Mutating an antibody against a Haloplanus DUF7344 protein

The site on this target, a DUF7344 domain-containing protein from Haloplanus, poses a problem of mixed chemistry. It is mostly helical, with valines, alanines and prolines lying among histidines and charges of both signs. An antibody has to cover the nonpolar surface while leaving the neighbouring polar groups either a partner or access to water.

Target sequence: MTTSNTCDSTVDDDPGENRHDEADTERLDAVFEVLADARRRRVIRVLSGGETEVTTVATLAEALAERDPAPVDRLVVSLGHVHLPKLDAAGVIDYLPDRSTVRYDGAPLAERLLKEC

Starting antibody Fv: VH: QVQLVESGGGVVRPGRSLRLSCAASGFTFSDTLINWVRQAPGKGLEWVAYILLVTDRKYYRDSVKGRFTISRDDSKNTLYLQMNSLRTEDTAVYYCARRILHDLIPDDDDDDPYVWGLGTTVTVSS VL: DIVMTQSPLSLSVTPGEPASISCRSSQSLEDSDGFNFLDWYLQKPGHSPQLLIYLVSNRASGVPDRFSGSGSGTEYTLKISRVEAEDVGVYYCMQLGNDSRTFGQGTKLEIK

The predicted pose of the binder on its target:
């Protein structure tokens, strides 16, 4: 990680978190993998700051465009083809491609890791 | 069933203004990108501007920034292109064209086709 | 602005024969996620333009499979495997770059 505010700092983890469970280790690895990309981190920040549980891909792309130089229709393509499927596979969001919607009701592990950066 | 109809073209002298309309029928404006594209007589296509209808954000080609403005009237399902300080190089047929943003996503069945209007002619001459 | 250059600008094809149209961009059209943002349009005589291909190689709804697109970076190709009379018109590539969008000059396809 090359940013000055990297996520490699040790922080106050949940004391009850147990790394002996193989399923918990695999879940943690999946979450770290999706957090390795700046656009995916921004998606989670937008969703966690939002007031509604459901949003459209287009609305999400527009929110990202405030800090991303890419035009919105390019962001829709990247989100729909790459980033939302990866976030969905990691259990961070529910991506509904046939309705072009994202459901987010919280991702405590991902949000905790993003706060510690 | 889905239609876009442009109107408001005409013949004007340089420096004058025109307002083009793009009236939509057969769909709602959500999840929609509307382009304005023009074609000078005997020439190719040139992108002019677009609007994202959900967020009302607008983007313009450099040569029209400050002169052209998109506005909308949702009660009439109509977009407007206000063209001020017209120049002879603005002479063209002007099209509005709808693109549905979800058609760009992998699972999209593309039931809503990409729709172009028939165009309206603007002639700027001295 | 990104300049889009098409070749040839005019093409005369015997029905049933293949056709190939190239489009070159002054800058790479690839974004950081590996997508190349290039579309192809057809304007038939007397008609408005219509989308043929989006994101280099994806056929729009209702476009026959004799149309195919390929390319990456700065070089893109539209191929028609067997030209039919209804394919007559002007073909345009269009880039969806940063905040500007530009068309190529167009390639006129005619039947011999």
């Amino acid at each position: 990680m090359t940013t000055s505010n990297t996520c490699d700092s040790t922080v106050d983890d949940d004391p009850g978190e147990n790394r002996h469970d193989e399923a918990d280790t695999e879940r943690l690895d999946a979450v770290f993998e999706v957090l390795a990309d700046a656009r995916r981190r921004r998606v989670i920040r937008v969703l966690s700051g939002g007031e509604t549980e459901v949003t459209t891909v287009a609305t999400l792309a527009e929110a990202l465009a405030e800090r991303d130089p890419a035009p919105v229709d390019r962001l829709v393509v990247s989100l729909g083809h790459v980033h939302l499927p990866k976030l969905d596979a990691a259990g961070v969001i529910d991506y509904l491609p046939d309705r072009s919607t994202v459901r987010y009701d919280g991702a405590p592990l991902a949000e905790r890791l993003l706060k510690e950066c | 069933q889905v239609q876009l109809v442009e109107s408001g073209g005409g013949v004007v002298r340089p420096g004058r203004s025109l307002r083009l309309s793009c009236a939509a029928s057969g769909f709602t404006f959500s999840d929609t990108l509307i382009n304005w594209v023009r074609q000078a007589p005997g020439k190719g296509l040139e992108w002019v501007a677009y609007i994202l209808l959900v967020t009302d954000r607008k983007y313009y080609r450099d040569s029209v920034k400050g002169r052209f403005t998109i506005s909308r009237d949702d009660s009439k399902n109509t977009l407007y292109l206000q063209m001020n300080s017209l120049r002879t190089e603005d002479t063209a047929v002007y099209y509005c064209a709808r693109r549905i943003l979800h058609d760009l996503i992998p699972d999209d069945d593309d039931d809503d086709p990409y729709v172009w209007g028939l165009g309206t002619t603007v002639t700027v001459s001295s | 602005d990104i300049v889009m250059t098409q070749s040839p600008l005019s093409l005369s094809v015997t029905p049933g024969e293949p056709a190939s149209i190239s489009c070159r961009s002054s800058q790479s059209l690839e974004d950081s996620d590996g997508f190349n943002f290039l579309d192809w349009y057809l304007q038939k005589p007397g008609h408005s333009p219509q989308l043929l291909i989006y994101l280099v190689s994806n056929r729009a709804s209702g476009v026959p499979d004799r149309f195919s697109g390929s390319g990456s970076g700065t070089e893109y190709t539209l191929k028609i495997s067997r030209v039919e009379a209804e394919d007559v018109g002007v073909y345009y590539c269009m880039q969806l770059g940063n905040d500007s969008r530009t068309f190529g000059q167009g390639t006129k396809l005619e039947i011999k």

All structures here are predictions, and every effect on binding is computed from them rather than measured. Residues are numbered sequentially along each chain, not by an antibody scheme.

At the start, heavy CDR-H2 lies against target E62 and V72, and CDR-H3 reaches target V57, V76, G80 and H81. Light CDR-L1 covers target V77 and V82 and pairs its aspartates with target R39, while light R101 in CDR-L3 forms a salt bridge with target D73.

Step 1, heavy D108→S, leaves predicted binding about the same. This CDR-H3 aspartate has no consistent partner, and serine only grazes target P97, so there seems to be little to gain or lose. The starting antibody remains the working design.

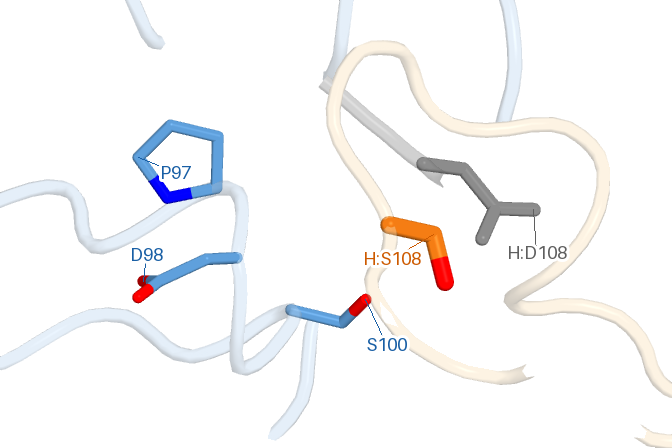
Heavy D108→S near target P97, D98 and S100, with the old side chain gray, the new one orange and target residues blue. The close-ups each come from a single predicted structure, whose polar contacts are dashed; only those that persist from model to model count as bonds in the text.

In step 2, heavy R57→K makes no clear difference to the modelled interaction. The CDR-H2 arginine lies against target E62 and forms a salt bridge with it, whereas lysine just brushes target A65. That ion pair appears dispensable, but with no gain the arginine stays.

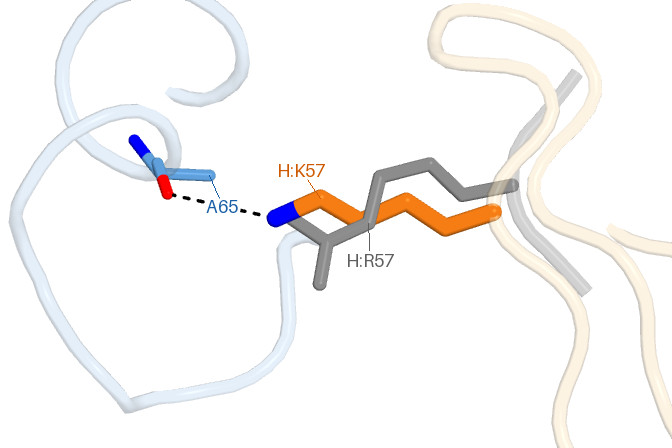
Heavy R57→K beside target A65, with the old binder laid onto the new pose.

Step 3, light F37→I, is expected to neither help nor hurt. Isoleucine in CDR-L1 covers target R74 and V77 as the ring does, suggesting that a branched hydrophobe can do the same job. Light L29 and D31 also pick up target R74, and heavy R57 meets target E66, without net benefit. Phenylalanine is retained.

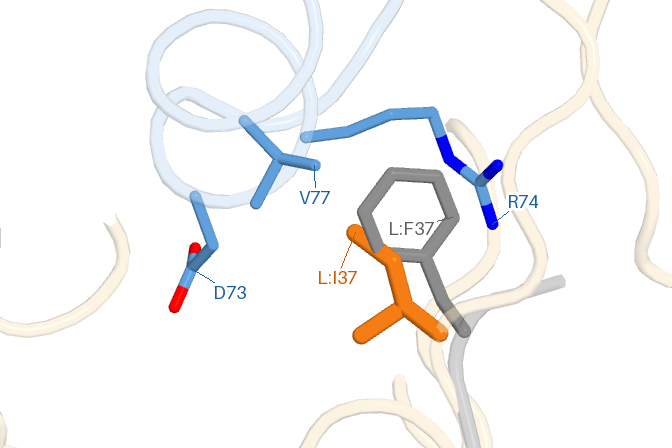
Light F37→I with target D73, R74 and V77.

Step 4 is heavy D107→R, and predicted binding holds level. Reversing the charge near target D98 could replace repulsion with attraction, but both side chains make only glancing contact from CDR-H3, probably too little to matter. The mutation is dropped.

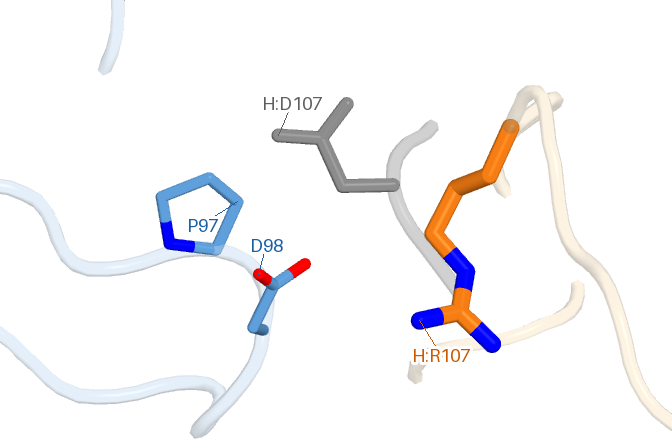
Heavy D107→R near target P97 and D98.

Heavy L101→I, in step 5, brings neither a predicted gain nor a loss. The CDR-H3 leucine skims target A58, D73 and V76, and isoleucine settles against V76. Around target E62, heavy L52 gains contact and heavy L53 and V54 gain backbone hydrogen bonds, while heavy T55 loses its packing. The rearrangement seems to balance out, and leucine stays.

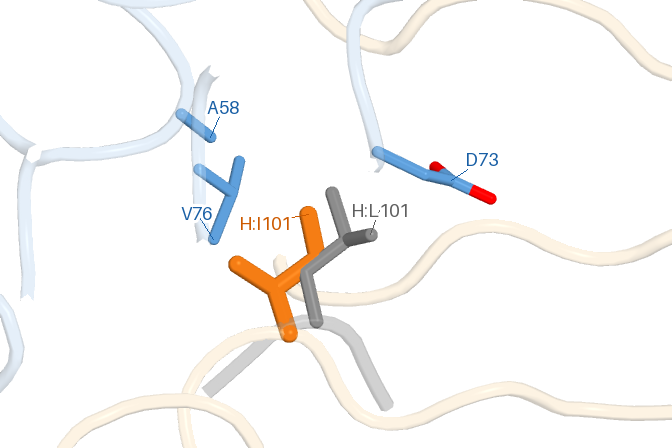
Heavy L101→I among target A58, D73 and V76.

With heavy L101→M in step 6, the modelled interaction is again about as strong. The flexible methionine reaches target A58 and V72, heavy T55 adds a hydrogen bond to target E62, and light D31 meets target R74. The position apparently accepts several hydrophobes of similar size. The working design is unchanged.

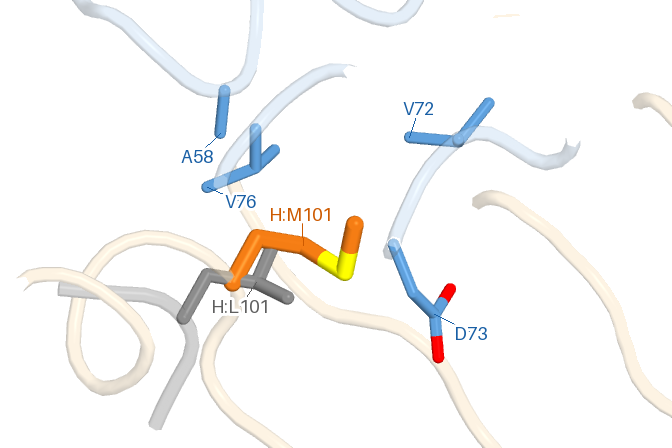
Heavy L101→M among target A58, V72, D73 and V76.

Step 7, light S32→A, is predicted to be neutral. The CDR-L1 serine only brushes target R39 and alanine has no lasting contact, so the hydroxyl probably contributes little. Serine stays.

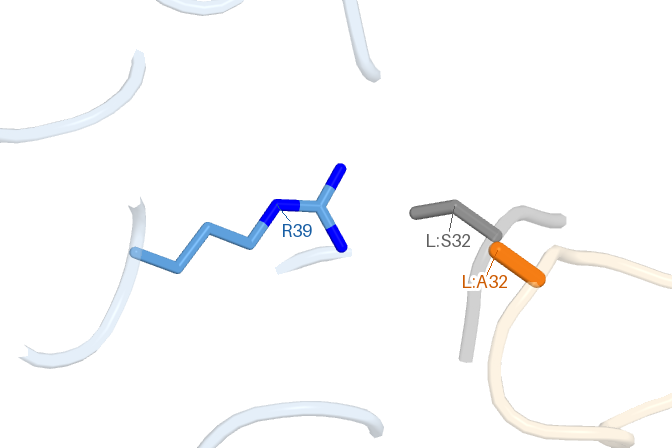
Light S32→A near target R39.

Step 8, light G97→F, is predicted to improve binding. Glycine in CDR-L3 hardly reaches target P71 and R74, whereas phenylalanine rests against R74 and makes a backbone hydrogen bond to it. Arginine's long chain and flat guanidinium offer a good surface for an aromatic ring, which plausibly explains the gain. Heavy T55 also gains a hydrogen bond to target E62, and heavy L101 closes on target D73. The mutation enters the working design.

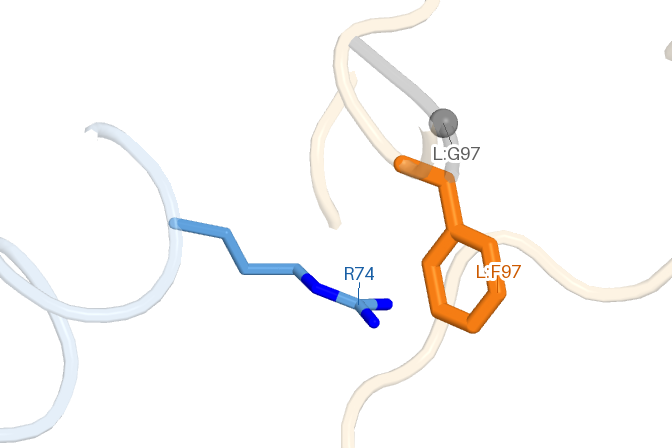
Light G97→F beside target R74.

In step 9, light N98→D has no appreciable effect on predicted binding. Amide and acid alike only graze target P71 from CDR-L3, and the new charge finds no partner. Asparagine is kept.

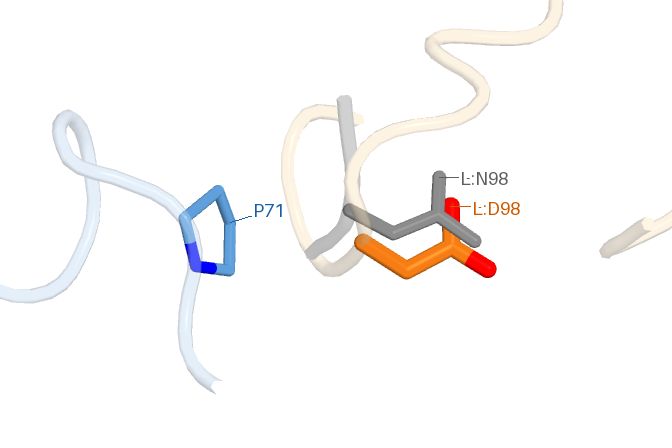
Light N98→D near target P71.

Step 10 is light F97→D, and the modelled interaction gets weaker. Although its charge complements target R74, aspartate makes only marginal contact with that residue and target P71. The ring's packing and the backbone hydrogen bond both disappear, the likely cause of the loss. Phenylalanine stays.

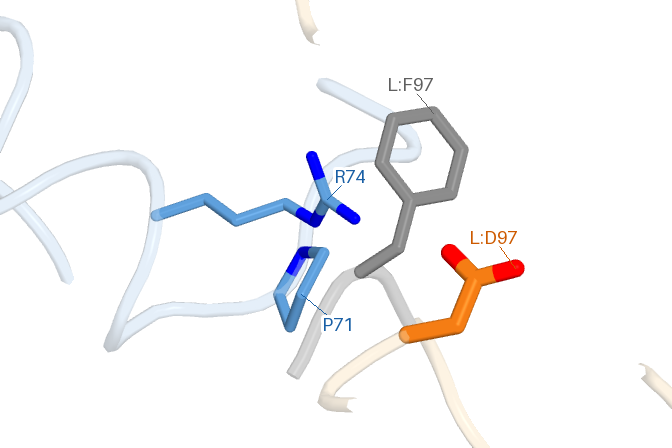
Light F97→D with target P71 and R74.

Light D31→S, step 11, leaves expected binding where it is. In CDR-L1, serine gives up the salt bridge to target R39 and most of the contact with target R74. Light D33 loses its own bridge to R39 but also its unfavorable closeness to target D37. Elsewhere, heavy V54 gains a backbone hydrogen bond to target E62, heavy L101 shifts from target D73 to V72, and light L96 meets D73. These changes may offset one another, and the mutation is not kept.

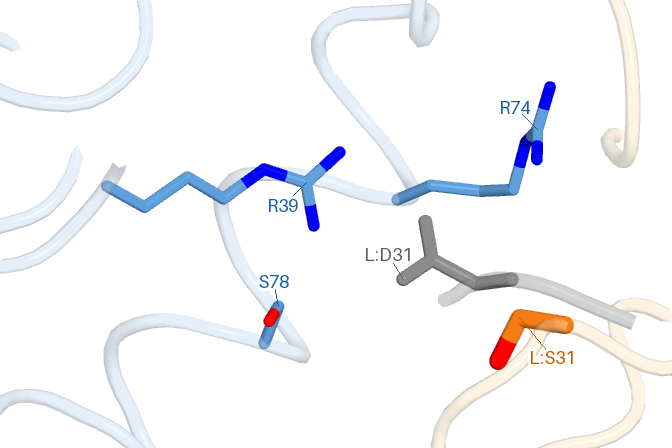
Light D31→S with target R39, R74 and S78.

Step 12, light F97→Y, is predicted to bind about equally well. Tyrosine preserves the packing and backbone hydrogen bond with target R74 and adds a further hydrogen bond to it. The ring therefore seems to matter more than the hydroxyl, and the working design keeps phenylalanine.

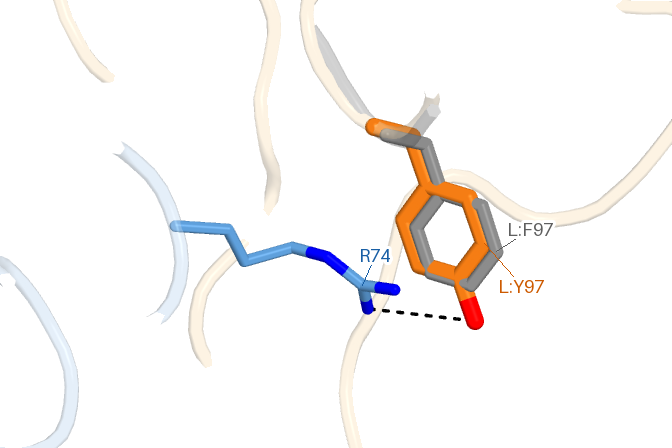
Light F97→Y beside target R74.

In step 13, light D99→H gives a predicted gain. Both CDR-L3 side chains sit against target P71, so the contacts do not explain the difference. An imidazole ring may suit a nonpolar proline better than a carboxylate does, though that is conjecture. Histidine is carried forward.

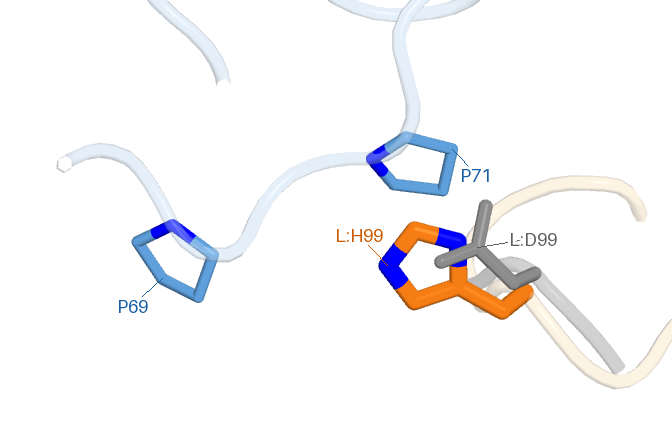
Light D99→H near target P69 and P71.

Step 14, heavy V54→E, is expected to help. Valine in CDR-H2 leans on target E62, while the longer glutamate lies against target T59 and hydrogen-bonds to it. This puts a negative charge near E62, but the new polar contact apparently outweighs the repulsion. Glutamate joins the working design.

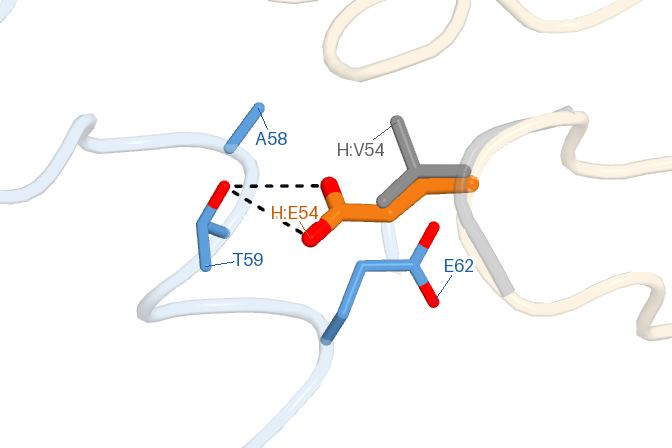
Heavy V54→E with target A58, T59 and E62.

Step 15 repeats heavy D108→S on this background, with essentially no change in predicted binding. Neither residue holds a contact with the target, and heavy D109 comes near the like-charged target D98 at no evident cost. Aspartate remains.

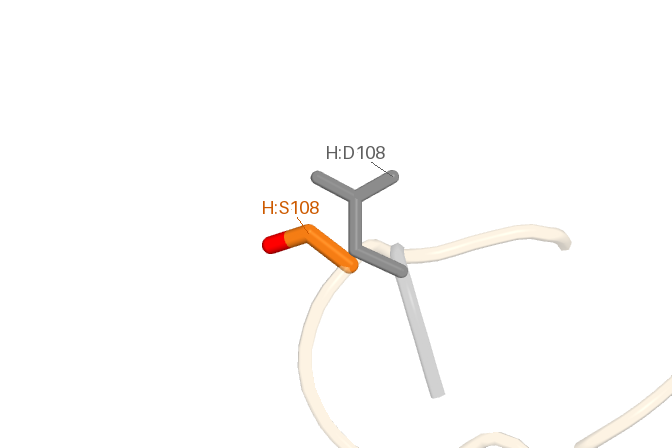
Heavy D108→S, with no target residue close enough to be drawn.

Step 16 repeats light F97→D, which is predicted to impair binding. This time aspartate keeps the backbone hydrogen bond and forms a salt bridge with target R74, yet the ring's packing is gone. Light D31 gains a hydrogen bond to target S78, but heavy L104 loses its backbone bond to target H81 and light D33 leaves target V82. Heavy D107 and light D33 also approach the like charges of target D98 and D37, respectively. Lost packing on R74 is common to both aspartate steps, which suggests that charge pairing cannot replace it. Phenylalanine stays.

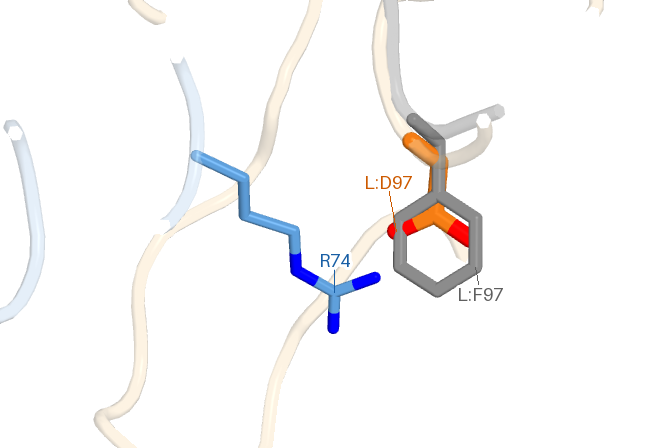
Light F97→D beside target R74.

The best design overall carries light G97→F, light D99→H and heavy V54→E. It is predicted to bind far better than the starting antibody, and its interface is modelled with confidence.

Final sequence: VH: QVQLVESGGGVVRPGRSLRLSCAASGFTFSDTLINWVRQAPGKGLEWVAYILLETDRKYYRDSVKGRFTISRDDSKNTLYLQMNSLRTEDTAVYYCARRILHDLIPDDDDDDPYVWGLGTTVTVSS VL: DIVMTQSPLSLSVTPGEPASISCRSSQSLEDSDGFNFLDWYLQKPGHSPQLLIYLVSNRASGVPDRFSGSGSGTEYTLKISRVEAEDVGVYYCMQLFNHSRTFGQGTKLEIK

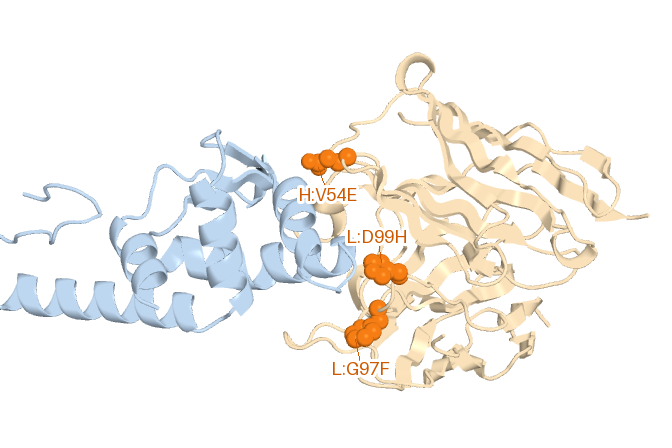
The whole final complex, with the target pale blue, the binder pale orange and the side chains that differ from the start as orange spheres.

The predictions favor a binder that covers the target's helical stretch from V72 to V82 with nonpolar side chains. Heavy L52, L101, L104, I105 and P106 and light F35, F37 and L55 supply that cover. Of these, only heavy 101 and light 37 are varied, and both tolerate the other hydrophobes tried. Around them, light D33 pairs with target R39 and hydrogen-bonds to target S78 and H83, light R101 pairs with target D73, and heavy T55 and R57 engage target E62.

The predicted gains favor an aromatic ring, phenylalanine or tyrosine, at light 97 against target R74. They also favor glutamate at heavy 54, reaching target T59, and histidine at light 99, which in the final model rests on target P71 and hydrogen-bonds to the backbone of target P69. The choice to avoid is aspartate at light 97, even where it can form a salt bridge. Little is expected from changing charge or polarity at positions that scarcely reach the target, such as heavy 107 and 108 or light 32 and 98.